# Nanobody design against a bacterial HicB family protein

Target, a HicB family protein: MLKYKGYSGYVIYDDEARIFHGEVAGLKAVITFQGTTVDEIEHAFKESIDDYLDWCKERGVDPEKAYSGRFSLRMPSDLYVKIAAQAAQNGMSINSYIVNKLNTL

Starting nanobody, numbered sequentially along the chain: QVQLVESGGGLVQVGGSLRLSCVVSGSVGSIKMIGWYRQAPGKRREMVADITSTDTIIYAGSVKGRFTISRDNAKKTSYLQMNNVKPEDTGVYYCRLYSDDVYWGQGTQVTVSS

A model of the two together, with the target as the first chain:
């Protein structure tokens, strides 16, 4: 995951076009960039963020912030009780226990 | 005198495709951005897609994966490929150019019918 000025970007290889395609993560707007080498794609990412910030300034809008990693989760009460019990058995908060389990994906 | 002329609008079925073109004529300075905006009845004009002089592309989230912007610098033309259109895509589509000033086209109507 590329990082610059508080934004993150991910890259995939397009074998038909034989280029790297990139997209800025965690925004409502979709910002894309591309390059043919590792150095090019890294530079294109930083340039796309600077372009986005200039684009916001020209249009008089505030830049979007990337995802904070905070969200609301609804679950069945049976599952909540089970998770709470497992977290307690492991000396963890419920949040830490859930995050630990998701990191095994 | 800078002029932006849009074409390619019309009636399209839900799920269908259209390609819009914007031809820039006249003496324009260095183009910094060229893009597409749209306005539905009773709504504010909203950005759909923009492309910068360094080929950064910005899309509204509402058109993610469905619309593609491109340009041909030799022809001074911007294109908006609209795929898998939805009723909410209905509106007047305007070409916008930012260079030494901001220029707008007169718009082309896109109507999505079910």
């Amino acid at each position: 995951m590329l990082k610059y000025k508080g934004y993150s970007g991910y890259v995939i290889y397009d074998d038909e076009a034989r280029i790297f395609h990139g997209e800025v993560a965690g925004l409502k707007a979709v910002i894309t960039f591309q390059g043919t080498t590792v150095d090019e794609i890294e530079h294109a990412f930083k340039e796309s963020i600077d372009d986005y910030l200039d684009w916001c300034k020209e249009r008089g809008v505030d830049p979007e912030k990337a995802y904070s990693g905070r969200f609301s989760l609804r679950m069945p009460s049976d599952l909540y009780v089970k998770i709470a019990a497992q977290a307690a058995q492991n000396g963890m908060s419920i949040n830490s226990y859930i995050v630990n389990k998701l990191n095994t994906l | 005198q800078v002029q932006l002329v849009e074409s390619g609008g019309g009636l399209v079925q839900v799920g269908g495709s259209l390609r819009l073109s914007c031809v820039v004529s006249g003496s324009v300075g260095s183009i910094k951005m060229i893009g597409w905006y749209r306005q539905a009845p009773g709504k504010r004009r909203e950005m759909v897609a923009d492309i910068t002089s360094t080929d950064t592309i910005i899309y509204a989230g509402s058109v993610k994966g469905r619309f593609t912007i491109s340009r041909d610098n030799a022809k001074k033309t911007s294109y908006l490929q609209m795929n898998n259109v939805k009723p909410e895509d209905t509106g007047v589509y305007y070409c916008r150019l930012y260079s030494d000033d901001v220029y707008w086209g007169q718009g082309t109507q896109v109507t999505v019918s079910s």

All structures and outcomes described here were computed, and none was measured experimentally.

## CDR2 along the target's strands and helix

The first design carried I57F in the binder's CDR2, where I57 made a backbone-to-backbone hydrogen bond with target T32. The mutation was predicted to strengthen binding and became the running best. F57 kept that bond, while binder Y37 and I58 lost their packing against target R59 and Y52, respectively. These contacts did not explain the gain.

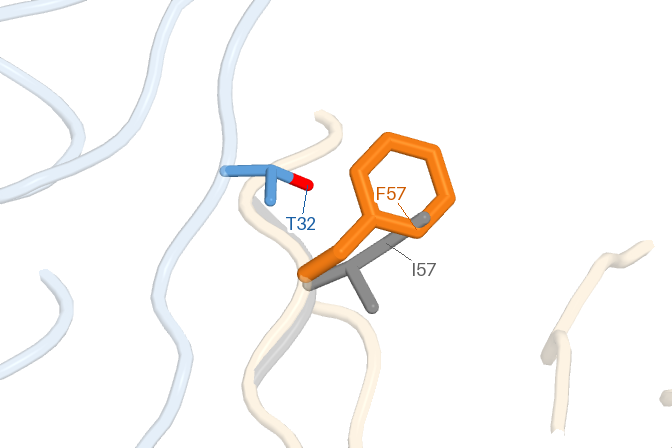
I57F beside target T32, with the old side chain in gray, the new one in orange and target residues in blue. Dashes in these pictures mark polar contacts in a single prediction; the description keeps to bonds found in a majority of the models.

Next came T56P+I58L. Binder T56 had packed against target S48 and D51 and hydrogen-bonded to D51, while I58 lay against target I31 and W55. Predicted affinity fell sharply, and the model could not place the binder reliably. Proline lacks threonine's hydroxyl and constrains the backbone, and leucine branches differently from isoleucine, so either could have disturbed the fit.

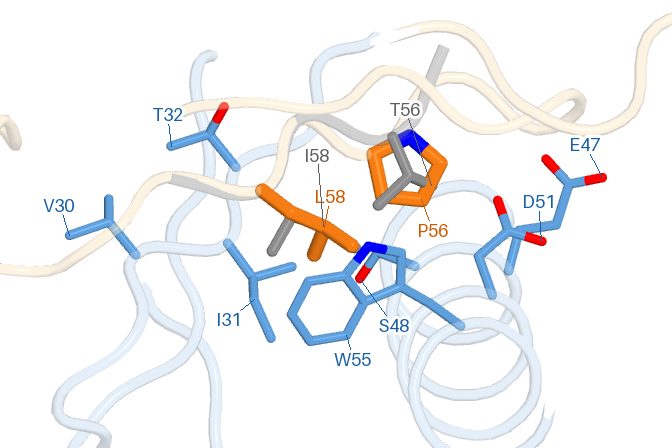
T56P+I58L laid onto the earlier design's pose, near target I31, S48, D51 and W55.

T54H replaced a CDR2 threonine that touched target E47 and hydrogen-bonded to target D51. The predicted effect was positive, and the mutation was carried forward. Histidine kept both interactions and also packed against D51, suggesting that a longer polar side chain fitted better between these two acidic helix residues.

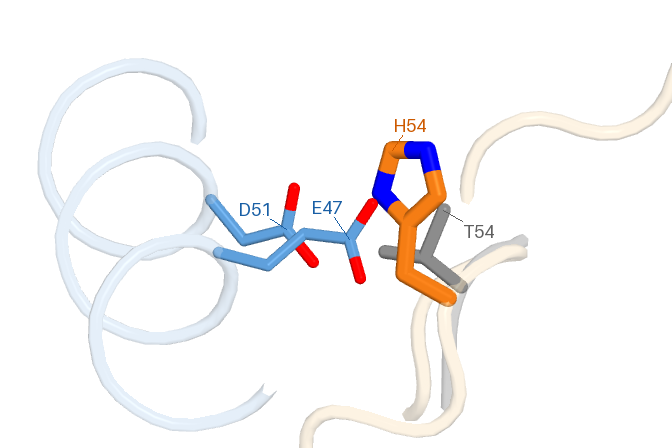
T54H with target E47 and D51.

H54N then exchanged that histidine, with its contacts to target E47 and D51, for asparagine. Predicted binding was essentially unchanged, and H54 stayed. Asparagine reproduced the packing and the bond to D51, so reach and hydrogen bonding probably mattered more than the ring.

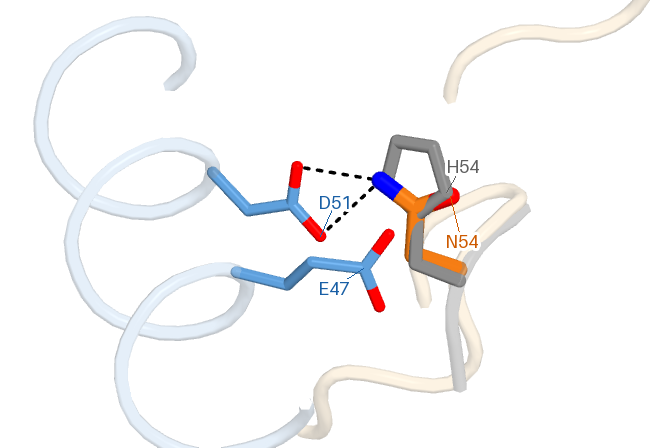
H54N with target E47 and D51.

T56V removed the binder hydroxyl at a position that contacted target S48 and hydrogen-bonded to D51. This was expected to hurt. Valine, nearly the same shape, still packed on both residues but could not make the bond, the likely cost. Binder H54 gained a hydrogen bond to target E47, and F57 lost a side-chain contact with target T32.

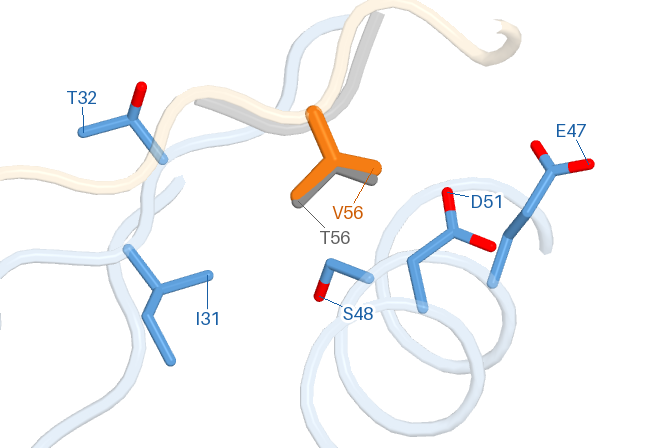
T56V near target E47, S48 and D51.

Y59A shortened a CDR2 residue that both packed on target V30 and paired with its backbone. Predicted affinity rose, making this the running best. Alanine kept only the backbone bond, and binder F57 no longer packed on target T32. A small side chain may have let the two backbones settle together more easily, though the contacts did not show why.

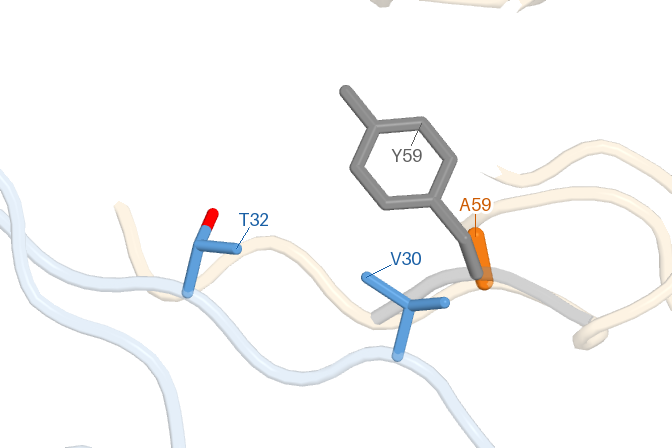
Y59A beside target V30 and T32.

With F57Q, the binder residue paired with the backbone of target T32 became polar. The predicted effect was neutral, so F57 remained. Glutamine kept the pairing and added hydrogen bonds to target T32 and Q34, and the backbone of binder D55 also bonded to Q34. Such bonds may do little more than replace those made with water.

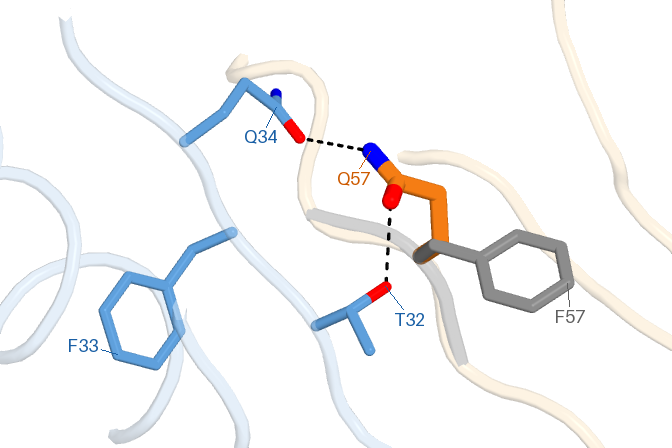
F57Q with target T32, F33 and Q34.

## CDR1, CDR3 and the helix around target W55

M33N+Y98R changed two loops: M33 in CDR1 had rested on target W55, and Y98 in CDR3 on target E58. The pair was expected to help, and both mutations entered the running best. N33 only grazed W55, whereas R98 kept the E58 contact and formed a salt bridge with target D54. A positive charge plausibly suited this acidic helix, but neither mutation was tested alone.

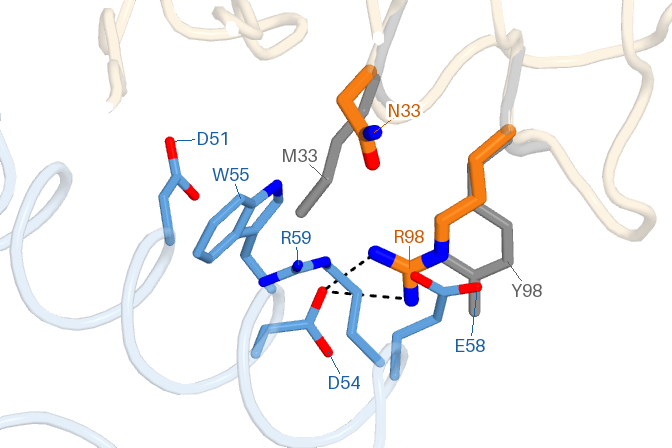
M33N+Y98R near target D54, W55 and E58.

R96Y replaced the CDR3 arginine that formed a salt bridge with target E58. The model predicted weaker binding. Tyrosine found no lasting contact with the target, and although binder R98 now bridged to E58, one arginine apparently could not do the work of two.

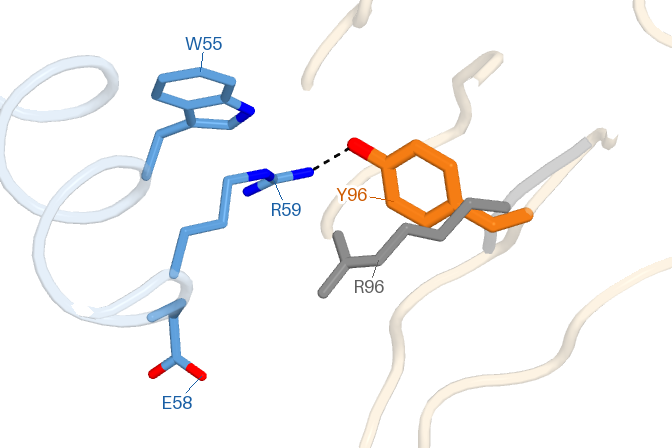
R96Y near target W55, E58 and R59.

## The V30 strand and the acidic helix face

In A59V+R98K, the binder residues replaced were the alanine paired with target V30 and the arginine contacting target D54 and E58. The predicted effect was strongly negative. V59 kept the backbone bond, and K98 still touched E58 but lost the salt bridge to D54. Lysine's smaller charged group, valine's added bulk or both could have been responsible.

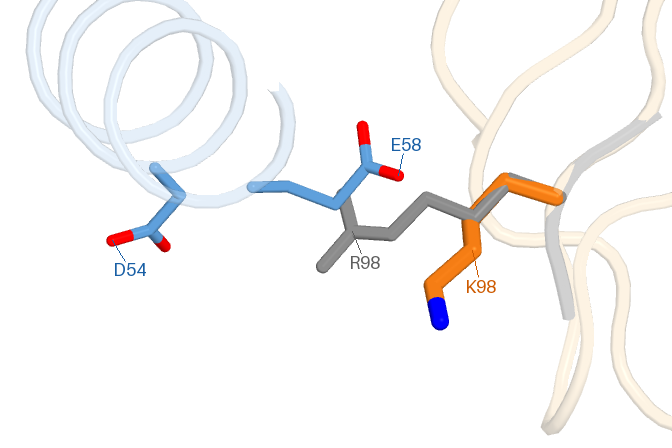
R98K with target D54 and E58.

T56V+A59D altered the binder's hydrogen bond donor to target D51 together with its backbone partner for target V30. Binding was predicted to weaken greatly. V56 packed on target I31, S48 and D51 without the bond, and D59 lost the pairing with V30. Binder Y37 and R96 came close to target R59, the latter bringing like charges together. T56V alone had been milder on an earlier background, hinting that aspartate added to the damage.

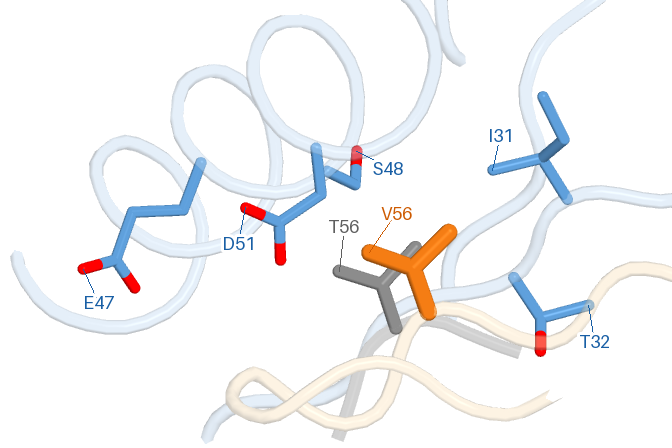
T56V near target I31, S48 and D51.

## Around target D51 and W55

N33V changed a CDR1 residue that made only glancing contact with target W55. Predicted affinity held about level, and N33 was retained. Valine was just as peripheral, and binder H54 lost a hydrogen bond to target E47. Position 33 seemed indifferent to whether a small side chain was polar.

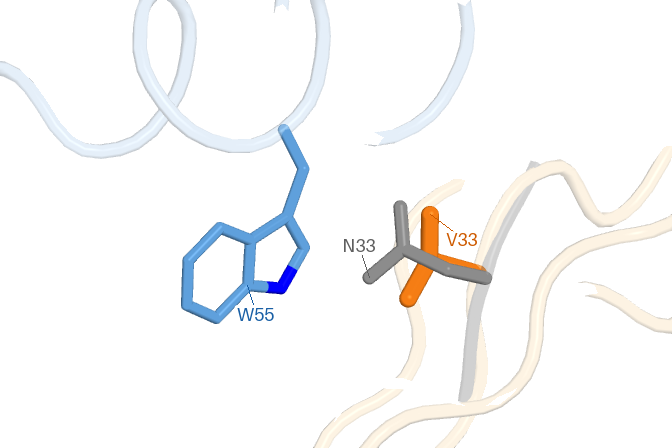
N33V beside target W55.

T52Y put a large ring in place of a CDR2 threonine that packed against and hydrogen-bonded to target D51. It was expected to hurt badly. The tyrosine touched target D51, D54 and W55 and hydrogen-bonded to D54 and the W55 backbone, but the bond to D51 was gone. Binder H54 also lost its bonds to target E47 and D51, and R96 approached the like-charged target R59. The ring probably displaced a well-fitted polar network, which its new contacts could not make up for.

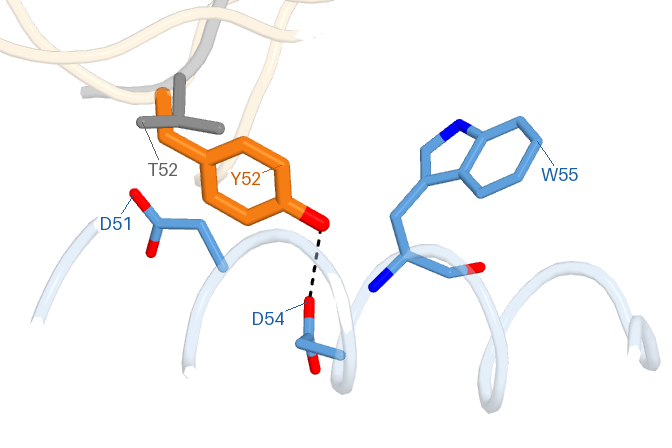
T52Y with target D51, D54 and W55.

## CDR2 from the strand pairing to the helix

A59Y restored the original tyrosine where binder A59 paired with the backbone of target V30. Predicted affinity fell. The backbone bond persisted and the packing on V30 returned, again suggesting that bulk here cost more than its contact was worth.

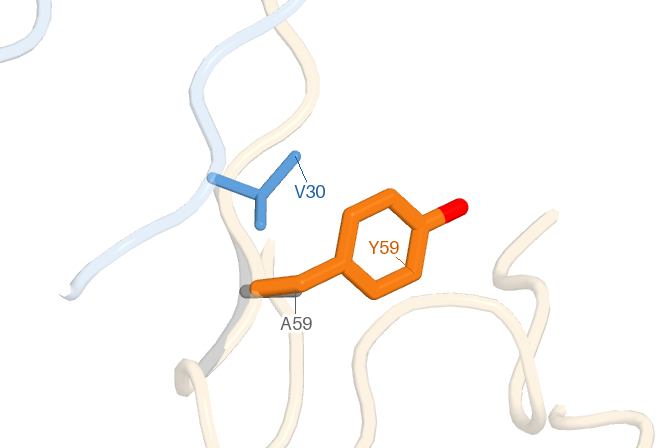
A59Y beside target V30.

H54T was another reversion, at a histidine that in the running best packed on and hydrogen-bonded to both target E47 and D51. Its predicted effect was negative. Threonine lost the bond to E47 and the packing on D51, consistent with its being too short to engage both fully.

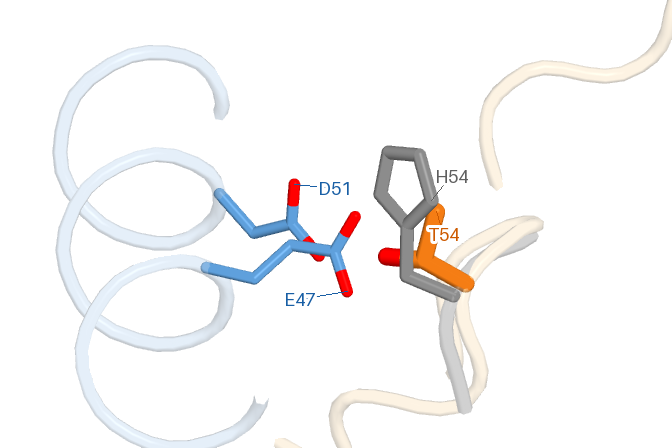
H54T with target E47 and D51.

D50E lengthened the CDR2 aspartate that touched and hydrogen-bonded to target W55. It was expected to make little difference, and D50 was kept. Glutamate made the same contacts, so either carboxylate could apparently accept a bond from the tryptophan's ring NH.

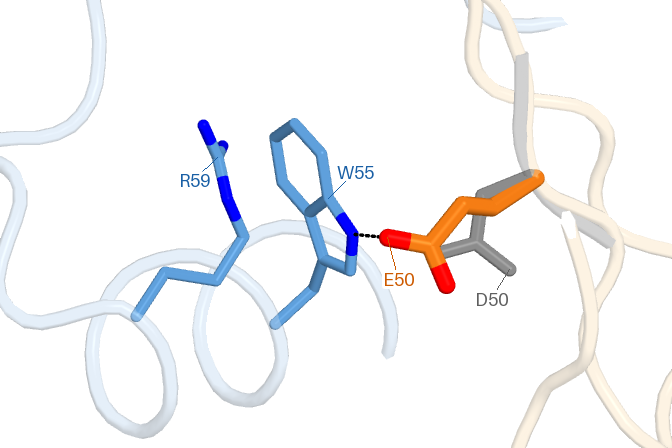
D50E near target W55 and R59.

A59P placed proline at the binder's backbone link to target V30. Predicted affinity dropped steeply. P59 merely brushed target K28, A29 and V30, and binder T56 lost its hold on target S48 and D51, despite a few new contacts elsewhere. Proline has no backbone NH and restricts the chain's shape, which likely broke the pairing and shifted CDR2.

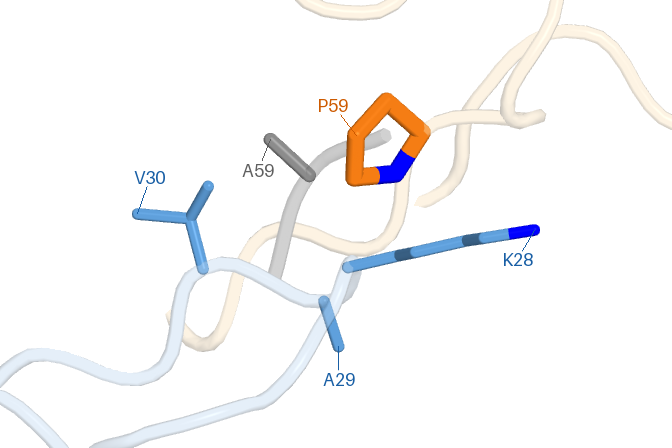
A59P near target K28, A29 and V30.

T52N+R96D changed the binder threonine bonded to target D51 and the arginine bridged to target E58. The combination was predicted to weaken binding severely, and no dependable bound arrangement emerged. An aspartate facing E58 would turn attraction into repulsion, but the asparagine's share could not be separated out.

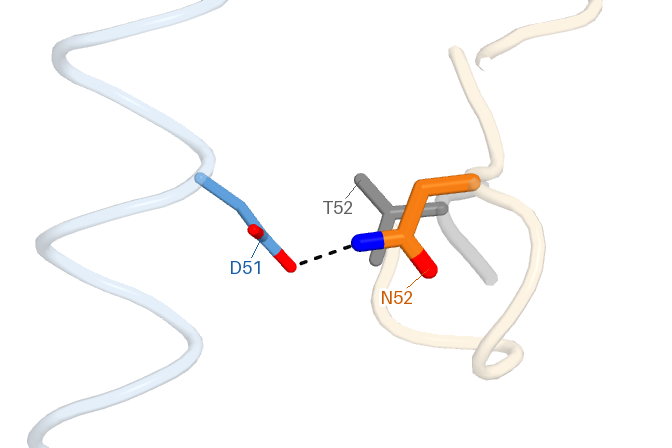
T52N with target D51.

## What the predictions favor for this target

The best design overall carried M33N+T54H+I57F+Y59A+Y98R. It was predicted to bind much more strongly than the starting nanobody, with a confidently modelled interface.

Its sequence: QVQLVESGGGLVQVGGSLRLSCVVSGSVGSIKNIGWYRQAPGKRREMVADITSHDTFIAAGSVKGRFTISRDNAKKTSYLQMNNVKPEDTGVYYCRLRSDDVYWGQGTQVTVSS

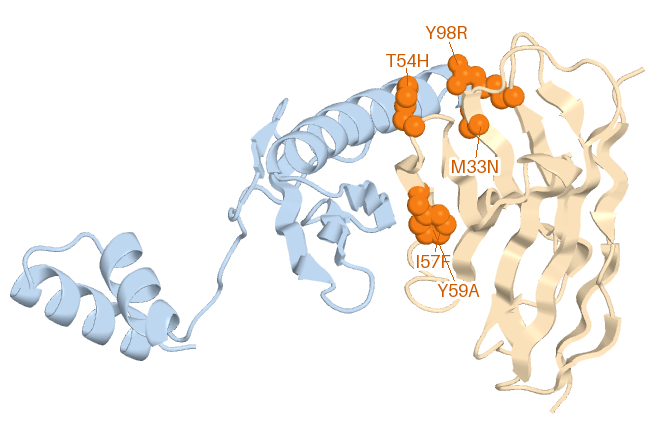
The final complex, with the target in pale blue, the binder in pale orange and side chains that differ from the start as orange spheres.

The predictions favored a CDR2 that paired backbone to backbone with target T32 and V30 through binder positions 57 and 59. Phenylalanine and glutamine served equally at 57, while alanine did best at 59. Target D51 was the polar hub, best met by threonines at binder 52 and 56 and by histidine or asparagine at 54. Target D54 and E58 were best matched by arginines at binder 98 and 96.

Target W55 was held by binder M47, I58 and a carboxylate at 50, with little needed from position 33. Framework Y37 hydrogen-bonded to target R59 and framework K64 formed a salt bridge with target E23, though neither binder position, nor M47, was varied.

The predictions argued against proline or tyrosine at binder 59, a large ring at 52, loss of the hydroxyl at 56 and loss of the positive charge at 96. Extra contacts alone were a poor guide, especially when they came at the expense of the hydrogen bonds to target D51.